# Mutating a minibinder against the ribonuclease P protein

The target is the protein component of ribonuclease P, the enzyme that trims precursor tRNAs, from Candidatus Woesebacteria. The binding site spans several strands and their flanking helices and loops, and it mixes hydrophobic side chains with charged ones, many of them lysines.

Target sequence: MALSFAHKIETPFGIEKVKKEGKIYQSENFGVAVLKRSDSGVSKFAVVVSNKISKLAVNRNRIKRAITDALRINLKKAPEGYDLVFLTKRSILIKTTEEVVKEVKSFLEKTSFNNNFK

The starting design is a 94-residue helical minibinder: QSELEKYAKFKAAETPEEKEALEDFYEEAGEIFEEFKENPELSDELFDKKIDELVEKFESRFETEQTRELLRDQAEWVAEMYKEILEDIRKDRQ

A model of the two together, with the target as the first chain:
Amino acid sequence: MALSFAHKIETPFGIEKVKKEGKIYQSENFGVAVLKRSDSGVSKFAVVVSNKISKLAVNRNRIKRAITDALRINLKKAPEGYDLVFLTKRSILIKTTEEVVKEVKSFLEKTSFNNNFK
Amino acid sequence: QSELEKYAKFKAAETPEEKEALEDFYEEAGEIFEEFKENPELSDELFDKKIDELVEKFESRFETEQTRELLRDQAEWVAEMYKEILEDIRKDRQ
């Protein structure tokens, strides 16, 4: 199942803004650029899988789908009013969907967005 | 053996203390990245030098050569990720 349209960053410009202006938090298999919006609407997400990770579109799409499924499953743990861009690391290629879901869940639980990280 | 198999072996050797050290490394690398975002004319070579110095600072917190390789691998990916963003910022300011 894919994320609903309400939870997607809709434009390449919006994705680039988050990457450039957001704070980047590092996890084992991805970094996450996080930008607080001025509104309190639902959080929105994008997943970026670079050609440097894999030149095969099948692999990149598999990774993107694993993270978006993890986000859908854990939406209740995401605070409202943020844009989040997931920037994947090559190590994610050897991770199972379950491992990716667990890492995304852990990231969302750990990240308070109120200055009390960790 | 593949790079990914080496990574998995190195990750299995990581202690809780080394995991905390890696998290501390990420925070300090992020501070370097923020400095370069504010001064995007600074070169990729200088950025790499600062990341390399940070790796040297943190190596003593990693007990084995295997987990020191884990640190170096993460440093490479983090630096590449940050430099791609810095390059995009430089292009926007032309």
């Amino acid at each position: 199942m894919a994320l609903s349209f309400a939870h997607k960053i809709e434009t390449p410009f919006g994705i680039e803004k988050v990457k450039k202006e957001g704070k980047i938090y590092q996890s084992e298999n991805f970094g996450v650029a996080v930008l607080k919006r001025s509104d309190s609407g639902v959080s929105k997400f994008a997943v970026v899988v670079s050609n440097k990770i894999s030149k095969l579109a099948v692999n990149r799409n598999r990774i993107k789908r694993a993270i978006t499924d993890a986000l859908r499953i854990n939406l209740k743990k995401a605070p409202e009013g943020y844009d989040l861009v997931f920037l994947t690391k090559r190590s994610i290629l050897i991770k199972t969907t379950e491992e990716v879901v667990k890492e995304v869940k852990s990231f969302l639980e750990k990240t308070s967005f109120n200055n009390n990280f960790k | 053996q593949s790079e990914l198999e080496k990574y998995a072996k190195f990750k299995a050797a990581e202690t809780p203390e080394e995991k905390e050290a890696l998290e501390d490394f990420y925070e300090e690398a992020g501070e370097i990245f923020e400095e370069f975002k504010e001064n995007p004319e600074l070169s990729d070579e200088l950025f790499d030098k600062k990341i390399d110095e940070l790796v040297e600072k943190f190596e003593s917190r990693f007990e084995t050569e295997q987990t020191r390789e884990l640190l170096r691998d993460q440093a490479e990916w983090v630096a590449e990720m940050y430099k791609e963003i810095l390059e995009d910022i430089r292009k926007d300011r032309q």

The binder meets the target through helices 1, 2 and 4, and each mutation is made on the best design so far. All structures and binding effects here are computed, not measured.

## Q74N

Under Q74N, predicted binding to the target is worse. On binder helix 4, Q74 hydrogen bonds to the target's K89 and to the backbone of its E28. Asparagine has the same amide but is one carbon shorter, and it makes no lasting contact, probably for lack of reach.

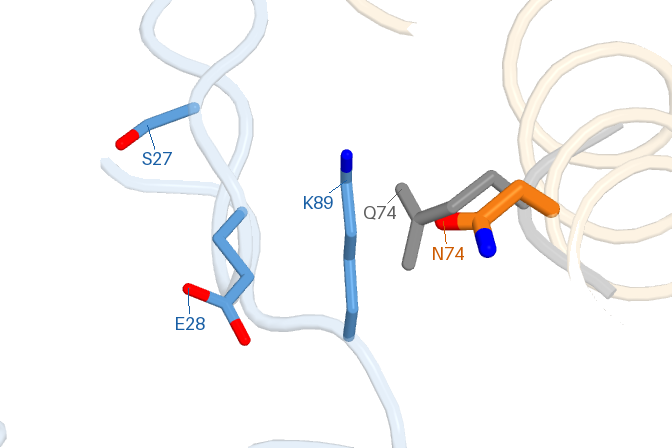
Binder Q74N, with the old side chain in gray, the new one in orange, and target S27, E28 and K89 in blue. The close-ups each come from a single predicted structure, whose polar contacts are dashed; some don't hold up in repeat predictions, and the text doesn't count them.

## F33Y

As a variant of the best design so far, F33Y is predicted to be a far stronger binder. Both rings rest against target I24 from helix 2. Elsewhere, binder Y26 gains packing against target S27 and binder Y82 against target Q26, while binder I85 loses its packing against target K19.

The added hydroxyl has no evident hydrogen bond to the target, so the gain may come from a subtle reseating of the helices. F33Y is carried forward.

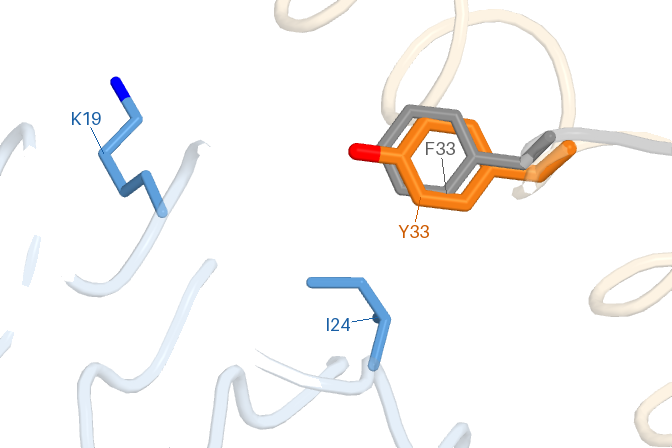
Binder F33Y beside target K19 and I24.

## E84D

Following E84D, the binder is expected to bind more weakly. Either acid at this helix 4 position forms a salt bridge with target K52, and in the mutant binder E80 forms one too. On helix 1, however, L4 loses packing against target I94, and Y7 and K11 lose contacts with target E28. Reaching the lysine with a shorter side chain may shift the whole binder.

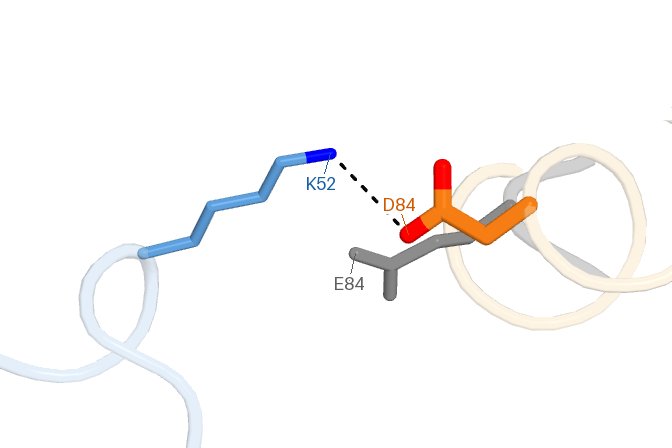
Binder E84D beside target K52.

## G30N

The G30N mutant is compared with the best design so far, and its predicted binding is about equal. G30, on binder helix 2, has no steady partner, whereas asparagine hydrogen bonds to the backbone of target I24. Binder Y82 meanwhile loses its packing against target Q26, which may cancel the benefit. The glycine stays.

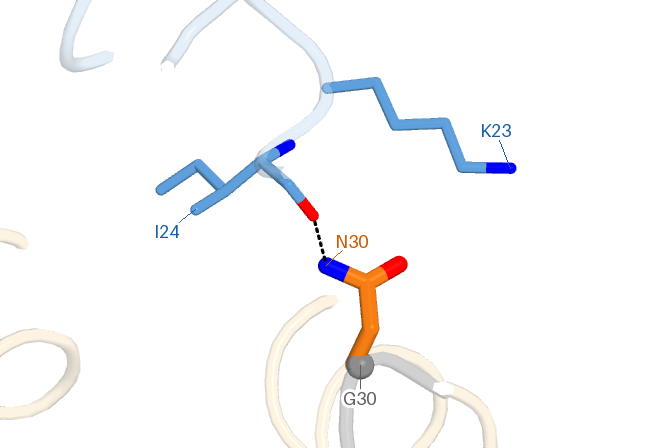
Binder G30N beside target K23 and I24.

## Q74L

The binder with Q74L is predicted to underperform the best design so far by a wide margin. Leucine cannot make glutamine's hydrogen bonds to target K89 and the E28 backbone. That is a plausible cause, but the mutant cannot be placed reliably on the target, so its contacts are unknown.

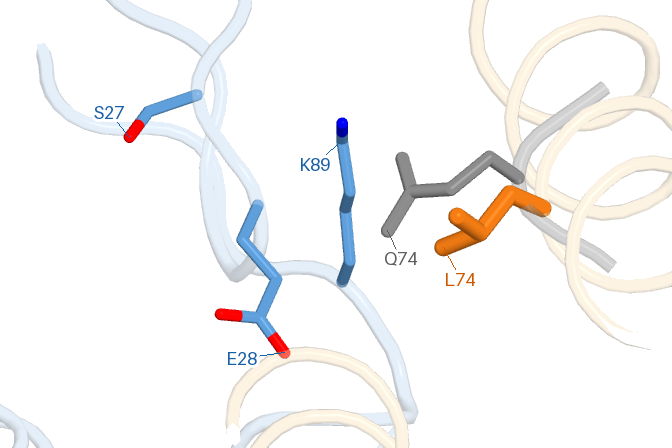
Binder Q74L, laid onto the earlier design's pose, with target S27, E28 and K89.

## E5Q

Under E5Q, modelled binding is worse. Neither side chain at this helix 1 position keeps a contact with the target. Even so, binder Y7 loses its hydrogen bond to target E28, and binder W77 trades target K89 and S91 for I53. Removing a negative charge might lessen attraction to a lysine-rich site, but no direct contact explains the result.

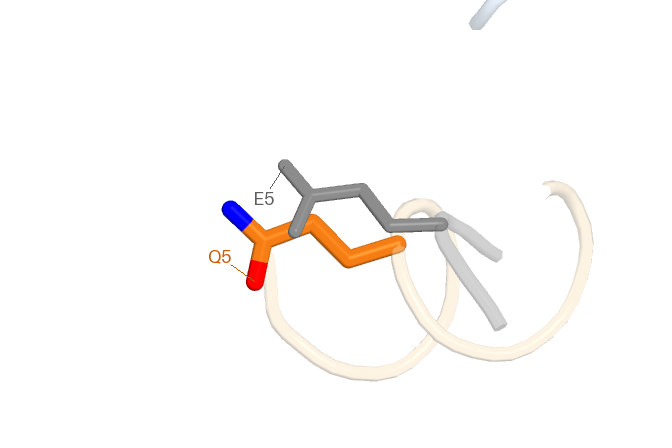
Binder E5Q, with no target residue close enough to draw.

## M81N

M81N makes a far weaker predicted binder than the best design so far. From helix 4, M81 nestles against target G31, L87 and K89. Glycine leaves room on a surface that a long, flexible, nonpolar side chain can fill, and short, polar asparagine probably cannot do that job. No dependable bound structure emerges for this mutant.

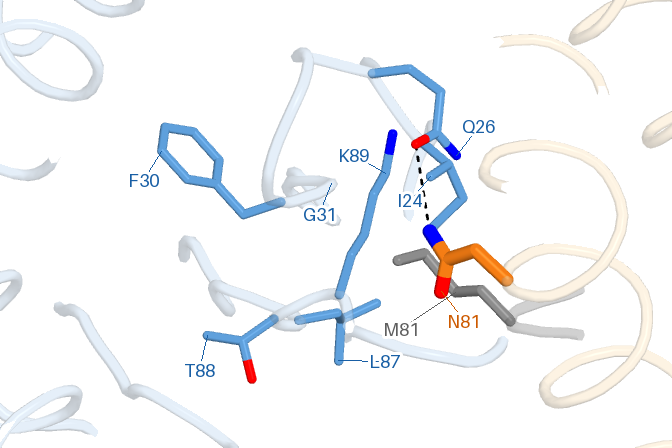
Binder M81N among target residues including G31, L87 and K89.

## W77Y

Following W77Y, the binder is predicted to bind much more weakly. W77, a turn from M81 on helix 4, lies against target K89, R90 and S91. Its broad indole suits the long carbon stems of lysine and arginine, and tyrosine's smaller ring may cover them poorly. How the mutant would sit on the target is uncertain.

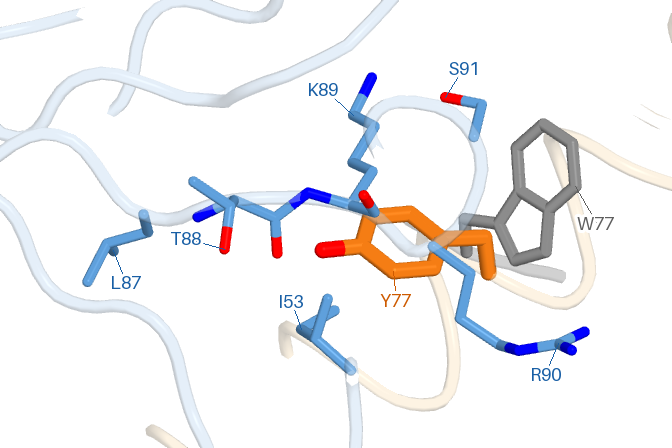
Binder W77Y, laid onto the earlier design's pose, with target residues including K89, R90 and S91.

## I85Q

Set against the best design so far, the I85Q mutant is computed to bind far worse. I85, on binder helix 4, only grazes target K19, K20, I24 and L87, so its contacts give little warning of such a loss. A polar amide may be costly beside this partly hydrophobic patch, though there is no trustworthy model of the mutant complex to check.

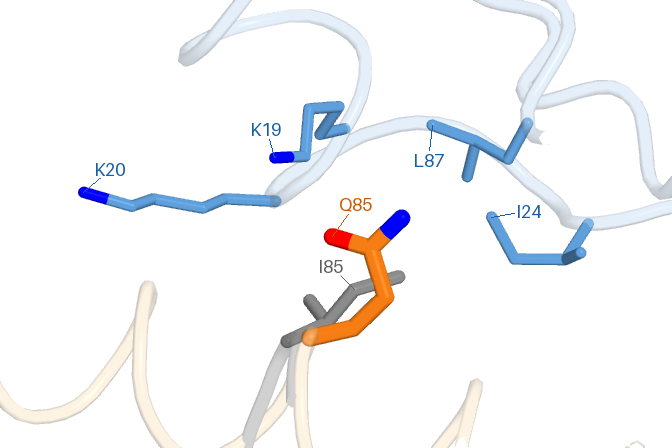
Binder I85Q, laid onto the earlier design's pose, with target K19, K20, I24 and L87.

## M81E

The binder with M81E falls far short of the best design so far in predicted binding. Glutamate keeps methionine's contact with target L87 but loses G31 and K89, and binder W77 also comes away from K89. A new salt bridge from binder E3 to target R90 does not make up the difference. Together with M81N, this suggests that the spot needs nonpolar bulk.

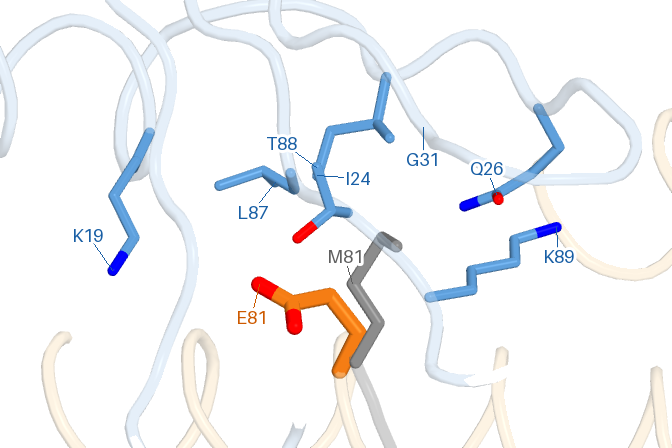
Binder M81E among target residues including G31, L87 and K89.

## Y33V

Under Y33V, predicted binding is far worse. The binder's tyrosine rests on target I24, but valine holds no target contact. Binder M81 picks up I24 and binder E3 pairs with target R90, while binder Y7 and Q74 lose their hydrogen bonds to target E28 and binder Y26 leaves target S27. A large ring here seems to help seat the wider interface.

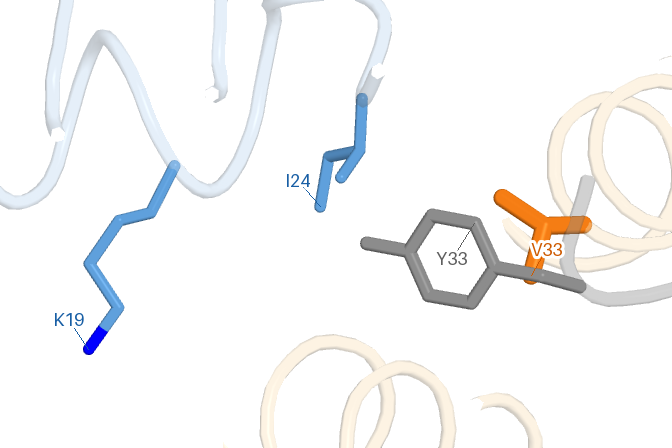
Binder Y33V beside target K19 and I24.

## Q74N on the F33Y background

As a variant of the best design so far, which now carries F33Y, Q74N is expected to be a far weaker binder. Asparagine only brushes target E28, giving up glutamine's hydrogen bonds to that residue's backbone and to target K89. Binder Y7 loses its bond to E28 as well. On both backgrounds, the amide appears to need glutamine's length.

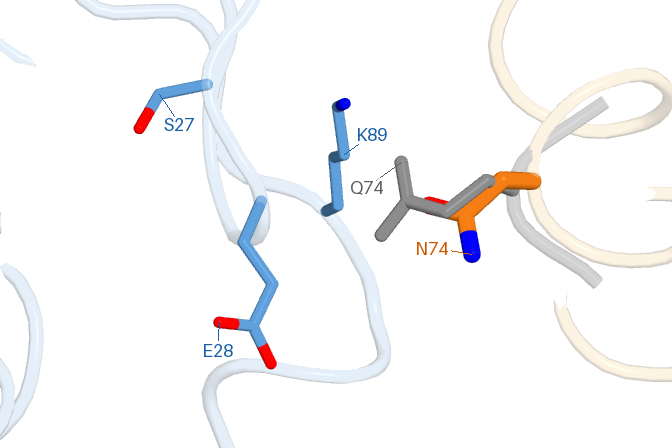
Binder Q74N beside target S27, E28 and K89.

## L4F

Following L4F, the binder is modelled as binding more weakly. On helix 1, L4 fits against target R90, L93 and I94, whereas phenylalanine just skims I94. Binder Y7 and K11 lose contacts with target E28, and binder Y82 loses packing against target Q26. The rigid ring is hydrophobic too, but probably has a less suitable shape.

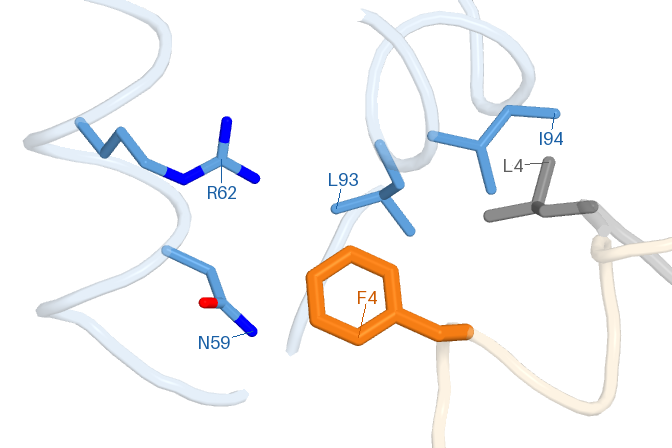
Binder L4F, with the old binder laid onto the new pose, near target N59, R62, L93 and I94.

## E23D

Weighed against the best design so far, the E23D mutant has roughly equivalent predicted binding. E23, on binder helix 2, forms a salt bridge with target K110 that the shorter aspartate loses. The pair apparently contributes little, as is common when water competes for both charges. The glutamate stays.

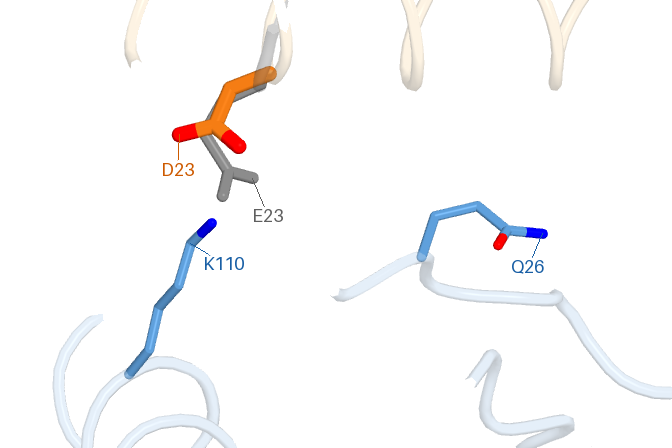
Binder E23D beside target Q26 and K110.

## D88F

The binder with D88F is predicted to underperform the best design so far. D88, on helix 4, sits near another negative charge, target E16. Phenylalanine removes that pairing and lies against target E16 and K20, and binder I85 gains packing against target K19. These contacts look favorable and do not explain the loss. Perhaps a greasy ring is poorly suited to such charged surroundings.

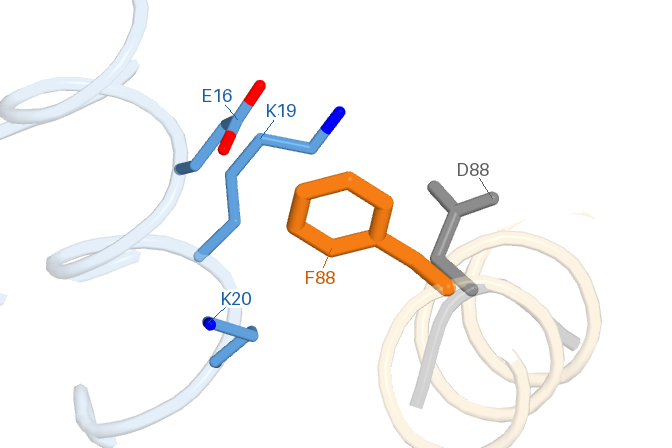
Binder D88F beside target E16, K19 and K20.

## F10R

Under F10R, predicted binding is better. Neither residue at this helix 1 position has a steady target contact, so the interface offers no direct explanation. Arginine favors helices and is more comfortable in water than phenylalanine, which might help the binder hold its shape. F10R is carried forward alongside F33Y.

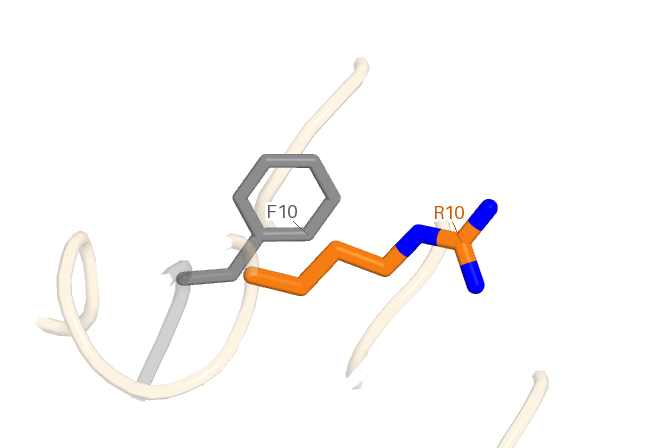
Binder F10R, with no target residue close enough to draw.

## E14I

E14I yields a weaker predicted binder than the best design so far. The position lies in a binder loop, and neither glutamate nor isoleucine engages the target. A branched hydrophobic residue may suit the loop less well, but the contacts leave the cause open.

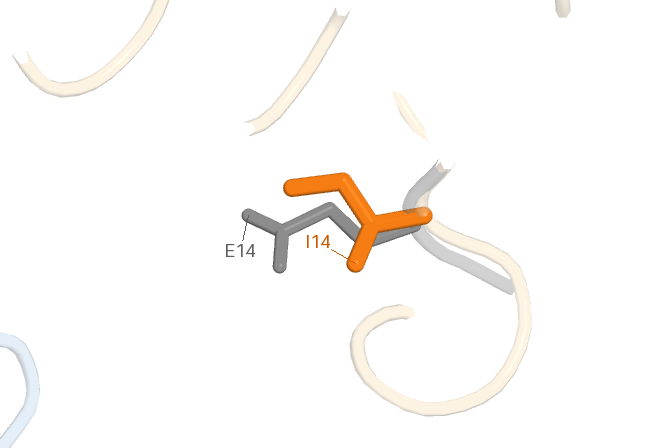
Binder E14I, with no target residue near enough to show.

## K11N

Following K11N, the binder is expected to bind more weakly. On helix 1, K11 lies along target E28 and forms a salt bridge with it. Asparagine instead hydrogen bonds to target E28 and K95. Those bonds apparently do not replace lysine's positive charge and long packing surface.

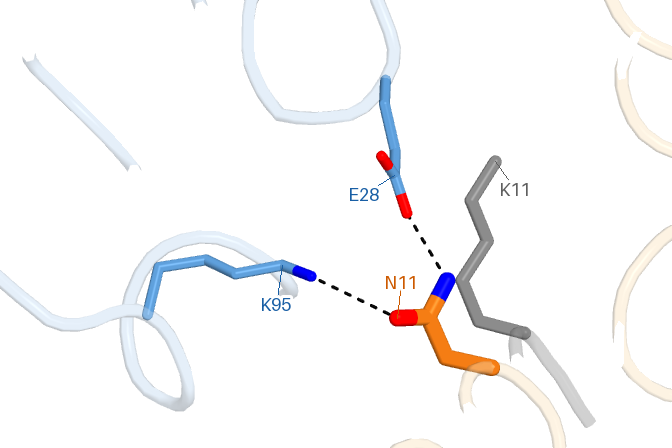
Binder K11N beside target E28 and K95.

## The design with F10R and F33Y

The best design overall carries F10R and F33Y, and it is predicted to bind far better than the start, with a confidently modelled interface.

Final sequence: QSELEKYAKRKAAETPEEKEALEDFYEEAGEIYEEFKENPELSDELFDKKIDELVEKFESRFETEQTRELLRDQAEWVAEMYKEILEDIRKDRQ

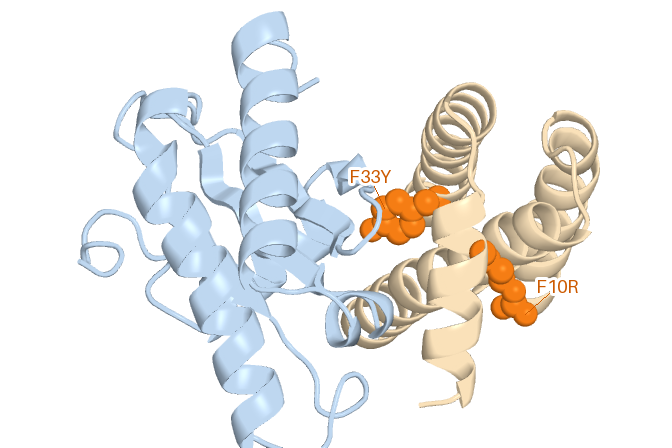
The final complex, with the target in pale blue, the binder in pale orange, and binder R10 and Y33 as orange spheres.

## What this target wants from a binder

On binder helix 4, the predictions favor a nonpolar stripe with a polar anchor. Tryptophan at 77 covers target K89 to S91, methionine at 81 lies over target G31 and L87, and isoleucine at 85 sits by target K20. Glutamine at 74 supplies an amide long enough to reach target K89 and the E28 backbone.

On helix 2, they favor an aromatic ring at 33 against target I24, with tyrosine well ahead of phenylalanine and valine. On helix 1, they favor leucine at 4 against target L93 and I94, and lysine at 11 against target E28. Away from direct contact, charged residues at binder positions 5, 10 and 14 fare better than the alternatives tried.

The predictions argue against shortening the side chains at binder positions 11, 74, 77 and 84, making 81 or 85 polar, or placing leucine at 74 or phenylalanine at 4 or 88. A single contact is also a poor guide by itself: adding a hydrogen bond at binder position 30 or losing a salt bridge at 23 leaves predicted binding about the same.